An aspartate on a β-strand marks this site on a nucleotidyltransferase domain-containing protein from Bacteroidota. Other acidic residues lie nearby, and the site also takes in hydrophobic helical side chains and tyrosine-bearing loops.

Target: MKSPITMDSILQTLHNSLPALKSKYPLQTLGVYGSYSRGEETTNSDLDIVYETLPNTYLTLHNFLSLQQDLNQITQLKIDLVNKKYMNDVVWLTAQKDVVYV

Starting antibody Fv: VH: EVQLQESGPSLVKPSQTLSLTCSVTGDSITDNLWSWIRKFPGNKLEYMGYIARKHSILYHPSLKSRISITRDTSKNQYYLQLNSVTTEDTATYYCARLDKGYWGQGTSVTVSS VL: DIVLTQSPATLSVTPGDSVSLSCRASQSVGNDLHWYQQKSHESPRLLIKYASTLQSGIPSRFSGSGSGTDFTLSINSVETEDFGMYFCQQSYTQLPTFGGGTKLEIK

Folding the sequences together gives this model.
Amino acid sequence: MKSPITMDSILQTLHNSLPALKSKYPLQTLGVYGSYSRGEETTNSDLDIVYETLPNTYLTLHNFLSLQQDLNQITQLKIDLVNKKYMNDVVWLTAQKDVVYV
Amino acid sequence: EVQLQESGPSLVKPSQTLSLTCSVTGDSITDNLWSWIRKFPGNKLEYMGYIARKHSILYHPSLKSRISITRDTSKNQYYLQLNSVTTEDTATYYCARLDKGYWGQGTSVTVSS
Amino acid sequence: DIVLTQSPATLSVTPGDSVSLSCRASQSVGNDLHWYQQKSHESPRLLIKYASTLQSGIPSRFSGSGSGTDFTLSINSVETEDFGMYFCQQSYTQLPTFGGGTKLEIK
Repeated sequence: MKSPITMDSILQTLHNSLPALKSKYPLQTLGVYGSYSRGEETTNSDLDIVYETLPNTYLTLHNFLSLQQDLNQITQLKIDLVNKKYMNDVVWLTAQKDVVYV
Repeated sequence: EVQLQESGPSLVKPSQTLSLTCSVTGDSITDNLWSWIRKFPGNKLEYMGYIARKHSILYHPSLKSRISITRDTSKNQYYLQLNSVTTEDTATYYCARLDKGYWGQGTSVTVSS
Repeated sequence: DIVLTQSPATLSVTPGDSVSLSCRASQSVGNDLHWYQQKSHESPRLLIKYASTLQSGIPSRFSGSGSGTDFTLSINSVETEDFGMYFCQQSYTQLPTFGGGTKLEIK
């Protein structure tokens, strides 16, 4: 029988993994938004994650996919990963109100 | 065997919206990056963007104001919409999964009065 | 944006010749540089990933080398089926870009 996944457990897990993630990826920020940050998630909900890279750095396309996979492994959730630079402006206007930074 | 197949109109009038479909067989579109790429007359290739998940979408900055990439996972299809086309949008359009080198056959689209 | 400059634009050769095609990046792309062949009325075909990794089903006469900003695709003893366009593509950033292409044609 699986234990329920909570926002608090997600944030704790991400927090504990953040040093390793930052050593592997040039991350400035990592935030959770969307249904999980609002407590509206269902069993089929993706974990919506937004990131920013350090100034004048990029993730390679391969490293973007690798980060998404790492977050999937860490959280055991389907990950909807977005670079803030490429995020739809209308989506960001809503998301910035909900985002919880790790 | 993974196959990608583009479909849509071959002729679109200026100022209209170009709408294309990519049908994928042999793999699920729920994961990985699914791209749209176009080749202009003169053999110049342009990466237009990708979709991976609902919010995980990237658009080329020059197209950002008029491009939309969406998907329907129940049909295993993803879509390109390009608004307000001009003759400069005349190209062969490809759907692709670049990390594996999988490309559709391409569909030729002409934008003309 | 990373600009990829391919040279020469056109390369005319006789089958049996060995050739090298150049791709130069406007900034370092590490080894995130890939090579495609595209023949008339066909889709691009991936030849080389990550500068030097030959893809399955691609003849061993193709090879790639380089890193950073300067990359080379080599064809040892060109065959008649090799004529067509060759493109380099980078995925060092999240937005891929393509080179302008080299046309390999029969002399």

All structures and all shifts in binding described here come from computation, not experiment. Numbering runs sequentially along each chain. Antibody residues are labelled VH or VL, and unlabelled residues belong to the target.

The aspartate is D80. In the starting design, the first parent, CDR-H2 gathers around it, with VH R53 also forming a salt bridge to D46. VH L33 rests on the helical L61, F64 and L65, while in CDR-L3, VL Q94 hydrogen-bonds to Y51 and N83.

## Variant 1

VL Y50R/L95F ranks lower than the parent. In CDR-L2, the tyrosine only grazes H62, and arginine finds no lasting partner. In CDR-L3, phenylalanine brushes Y86 as lightly as leucine does. Neither adds a contact, and VL Q94 loses its hydrogen bond to N83.

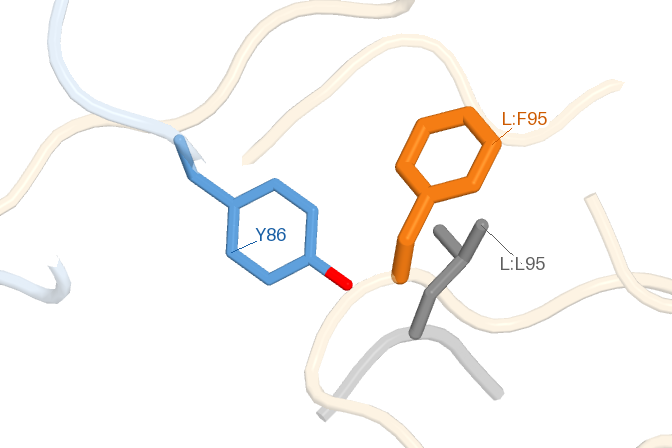
VL L95F beside Y86, with the old side chain gray, the new one orange and target residues blue. Each close-up shows one of several predicted models, with close polar atoms joined by dashes; the text goes by what most predictions agree on, which may be fewer bonds.

## Variant 2

VH R53K/K54H with VL T93Q is predicted to destabilize the complex greatly. Lysine keeps the charge of VH R53 but not its salt bridge to D46, suggesting that arginine's reach and branched tip matter. VH H54 lies against K78, VL Q93 stays on Y58, and the pose shifts.

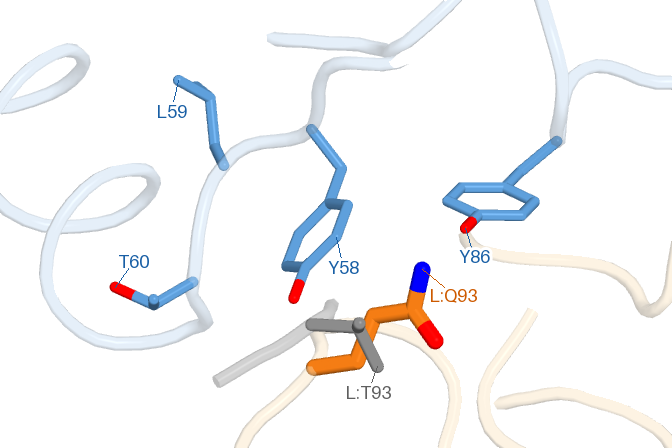
VL T93Q with Y58, L59, T60 and Y86.

## Variant 3

With VL T93G/Q94E, the design ranks far lower. Glycine has no side chain to lay against Y58, and may loosen CDR-L3. The glutamate hydrogen-bonds to N83 and Y86 but gives up Y51, and the backbone bond from VL S91 to L61 disappears.

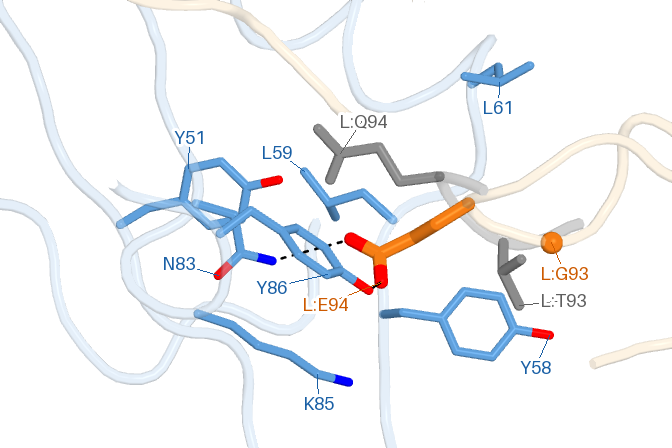
VL T93G/Q94E among Y51, Y58, N83 and Y86.

## Variant 4

VH H55R with VL Q94E also ranks far lower. The arginine adds a salt bridge to D48, and the glutamate retains Y51 and N83. Meanwhile, VH R53 stops packing on D80 and VH S56 loses its backbone bond there. These mixed effects do not readily explain so large a drop.

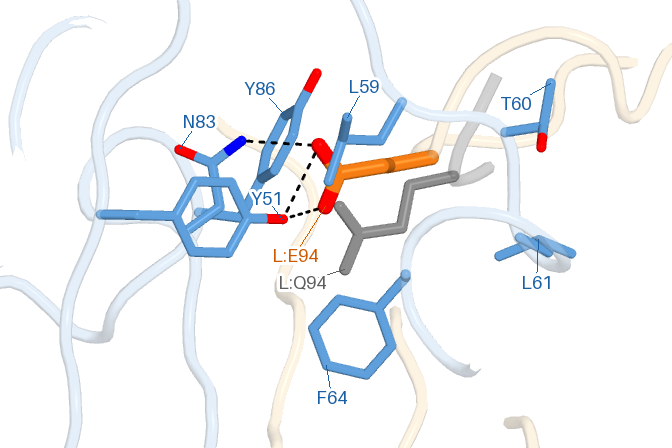
VL Q94E with Y51, L59, N83 and Y86.

## Variant 5

For VH K54P/H55R with VL Q94E, the prediction is a much less stable complex. VH R55 pairs with D48 and D80, and VL E94 again holds Y51 and N83. However, the proline makes little contact and VH R53 lets go of D46 and D80, which may outweigh the new salt bridges.

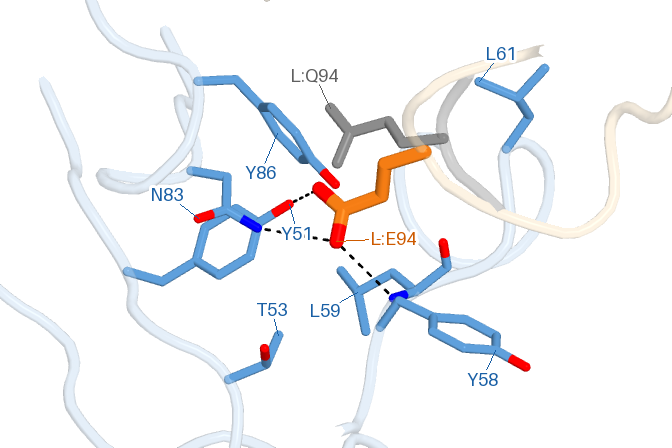
VL Q94E with Y51, Y58, L59, N83 and Y86.

## Variant 6

VH R53F with VL D32T/Y50I ranks far below the parent. Phenylalanine cannot pair with D46 and settles on L65 instead. The pose shifts, breaking backbone hydrogen bonds from CDR-H2 to D80. The VL positions, in CDR-L1 and CDR-L2, go from faint contact to nothing steady.

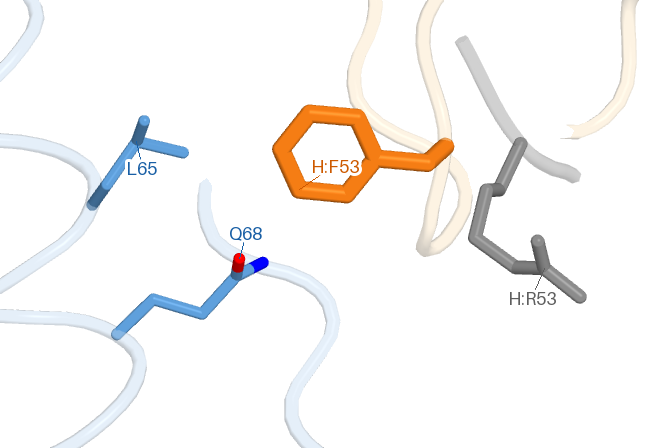
VH R53F near L65 and Q68, with the old binder laid onto the new pose.

## Variant 7

VH A52L/H55R ranks higher and becomes the parent. Leucine reaches lightly toward F64, L65 and Q68, where alanine has no steady contact. VH R55 forms salt bridges with D48 and D80, while VH R53 keeps D46 and adds D80. The acidic patch plausibly welcomes these positive charges, but VH H55R also appears in losing variants, so its company seems to matter.

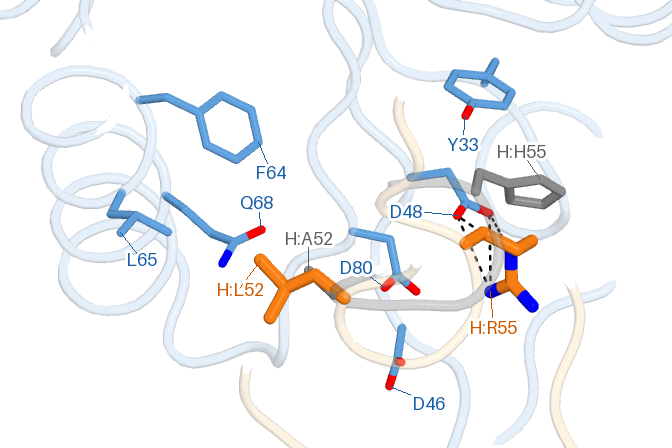
VH A52L/H55R with D46, D48, F64, L65, Q68 and D80.

## Variant 8

VH R53N/S56N is predicted to destabilize the complex sharply. Short, neutral VH N53 loses the salt bridges to D46 and D80 and the hydrogen bond to the I79 backbone. VH N56 fails to reproduce serine's bonds to Q68 and the L81 backbone, perhaps because it is bulkier.

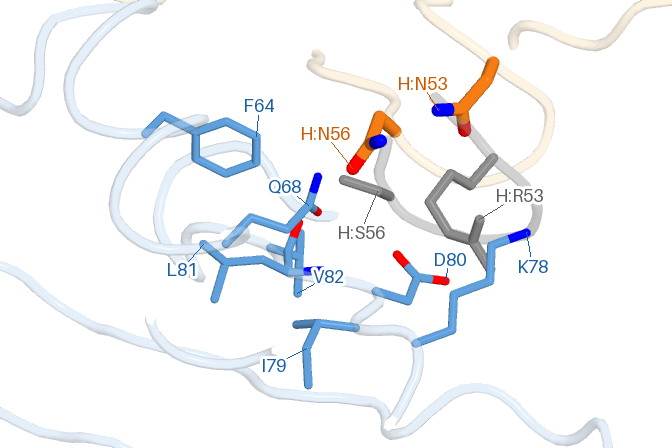
VH R53N/S56N near Q68, K78, I79, D80 and L81.

## Variant 9

Combining VH K54P with VL T93W is predicted to stabilize the complex, and both changes carry forward. Threonine packs only on Y58, whereas tryptophan's broad ring spreads across Y58, L59 and T60. VL Q94 also gains a backbone bond to L59. Proline gives up lysine's packing on D46, so any benefit it brings may lie in stiffening CDR-H2.

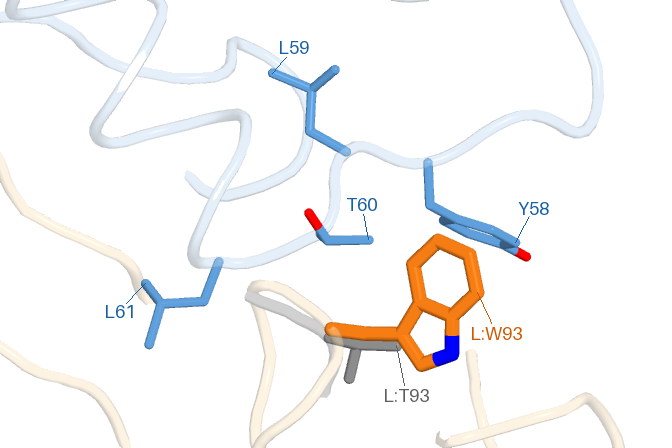
VL T93W against Y58, L59, T60 and L61.

## Variant 10

VH L33P/P54A with VL S91D ranks much lower. Proline in CDR-H1 removes leucine's hydrophobic packing on L61, and VL D91 puts a charge near that same nonpolar residue. Either could be costly. VH A54, like the proline it replaces, hardly meets the target.

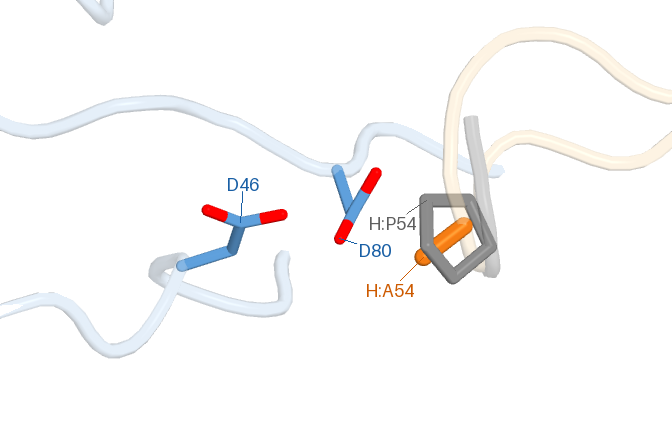
VH P54A near D46 and D80.

## Variant 11

A large drop in rank follows VH R55N with VL L95F. Asparagine trades the salt bridges to D48 and D80 for hydrogen bonds, and VH S56 stops packing on D80. Phenylalanine rests on Y86 just as leucine does, so its bulk brings no new partner.

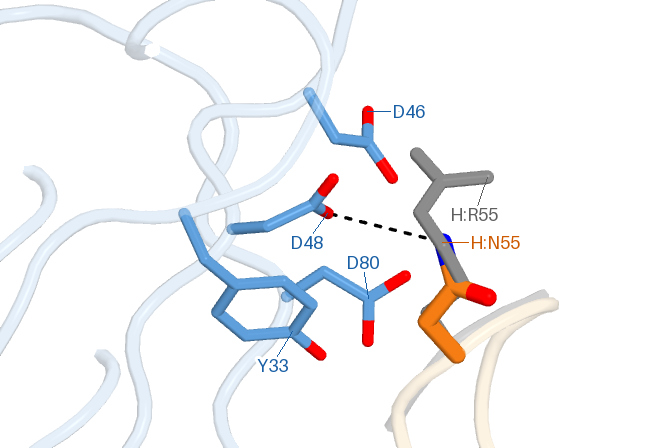
VH R55N with Y33, D46, D48 and D80.

## Variant 12

VH R55N with VL L95Y likewise ranks far lower. Here the asparagine merely packs on D80, and tyrosine finds nothing beyond Y86. This variant and the previous one both pair VH N55 with an aromatic at VL 95, so they cannot separate the effects.

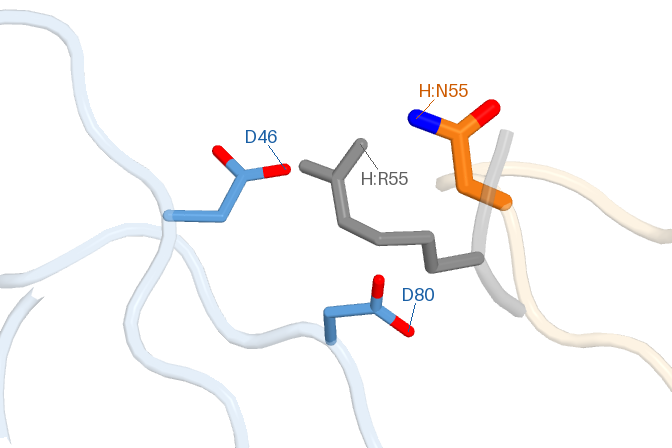
VH R55N near D46 and D80, with the old binder laid onto the new pose.

## Variant 13

VH L52F/S56T with VL W93K is expected to destabilize the complex substantially. VH F52 packs on L65, and VH T56 keeps Q68 but exchanges the L81 backbone bond for bonds to D80. Slender lysine covers only Y58, abandoning L59 and T60, which is a plausible source of the loss.

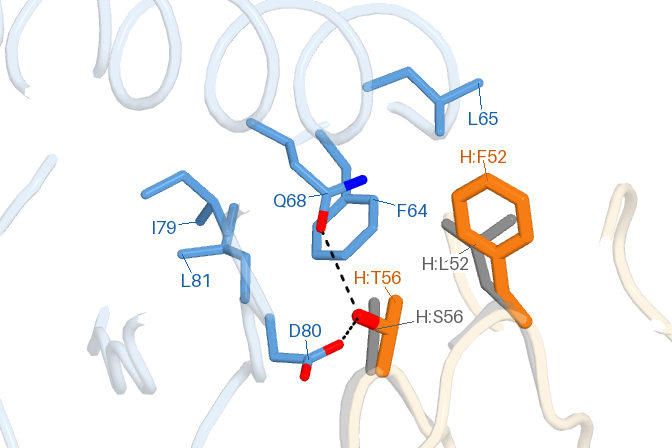
VH L52F/S56T with F64, L65, Q68, D80 and L81.

## Variant 14

VH R55N with VL Q94E/P96A ranks higher, giving a new parent. VH N55 replaces salt bridges with hydrogen bonds to D48 and D80, and VH R53 no longer sits close to the like-charged K78. VL E94 preserves the bonds to Y51 and N83 and packs on L59.

Position VL 96 has no steady target contact before or after, though removing proline may let CDR-L3 relax. The other changes both appear in earlier losing variants, so the gain belongs to the combination. Evidently VH 55 can do without a charge.

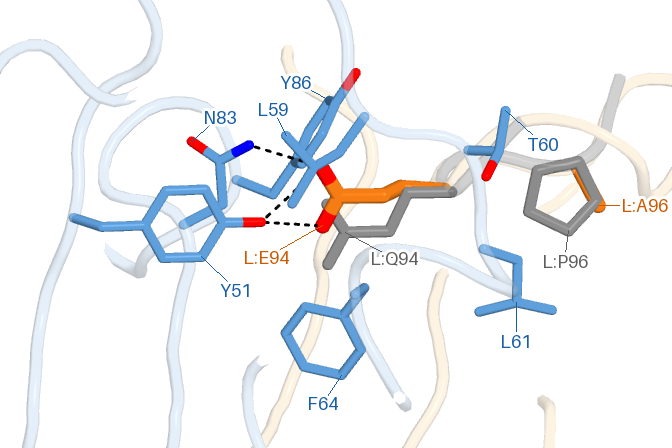
VL Q94E/P96A with Y51, L59, F64, N83 and Y86.

## Variant 15

VH Y59D with VL L95Y ranks below the parent. At the end of CDR-H2, aspartate keeps the backbone bond to Y86 but lacks the ring that packs on N88. VL Y95 again adds nothing beyond Y86, and VH S56 loses its hydrogen bond to Q68.

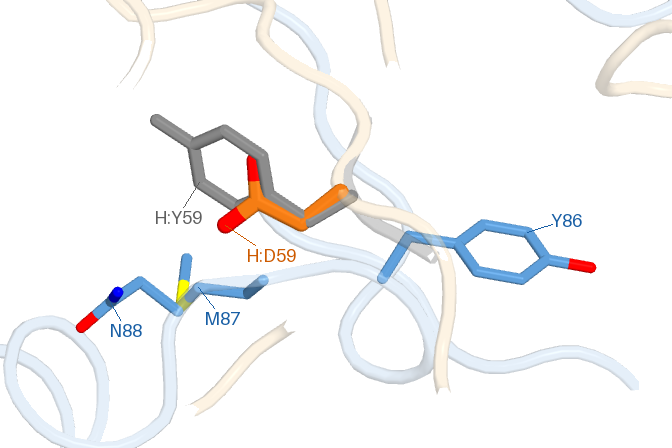
VH Y59D beside Y86, M87 and N88.

## Variant 16

VH L52R/P54K is predicted to destabilize the complex. The new arginine packs on L65 and hydrogen-bonds to Q68, while lysine only skims D80. VH R53, between them, loses its salt bridges to D46 and D80, perhaps because its positively charged neighbours displace it.

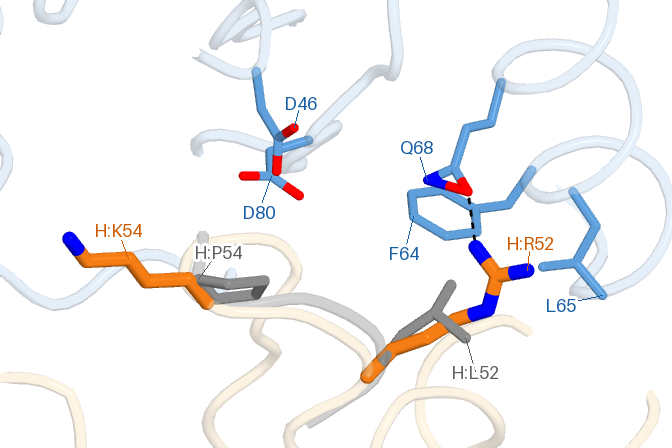
VH L52R/P54K with D46, L65, Q68 and D80.

## What the target wants

Variant 14 is the best overall, ranking far above the start with a confidently predicted interface. It carries VH A52L/K54P/H55N and VL T93W/Q94E/P96A.

Final design: VH: EVQLQESGPSLVKPSQTLSLTCSVTGDSITDNLWSWIRKFPGNKLEYMGYILRPNSILYHPSLKSRISITRDTSKNQYYLQLNSVTTEDTATYYCARLDKGYWGQGTSVTVSS VL: DIVLTQSPATLSVTPGDSVSLSCRASQSVGNDLHWYQQKSHESPRLLIKYASTLQSGIPSRFSGSGSGTDFTLSINSVETEDFGMYFCQQSYWELATFGGGTKLEIK

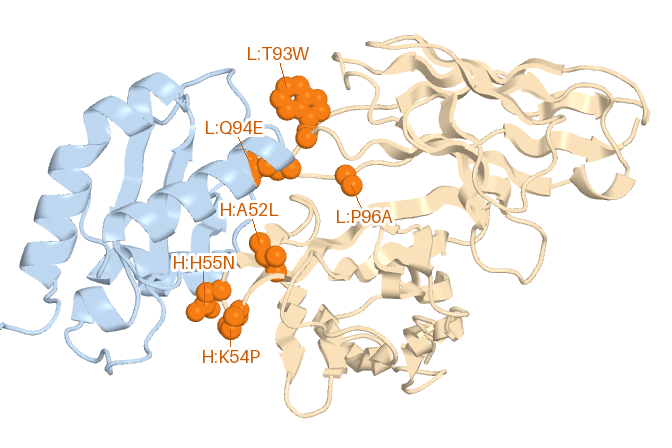
The final complex, with the target pale blue, the binder pale orange and side chains that differ from the start as orange spheres.

At the acidic patch, the predictions favor arginine at VH 53, pairing with D46 and D80. Beside it they favor asparagine or, depending on context, arginine at VH 55 for D48, and a small serine at VH 56 for Q68 and the L81 backbone. Leucines at VH 33 and VH 52 suit the hydrophobic helix.

In CDR-L3, they favor a broad aromatic at VL 93 over Y58 to T60, and glutamine or glutamate at VL 94 to bond with Y51 and N83. The stretch from Y86 to D89 is met by VL L95, VH L58 and VH Y59, with framework VH K64 forming a salt bridge to D89.

The changes to avoid are replacing VH R53, flanking it on both sides with positive charges, putting an aromatic at VL 95, and giving up the packing at VH 33, VH 59 or VL 93. Each of these is tested only alongside other changes, so the predictions speak more firmly about combinations than about single residues.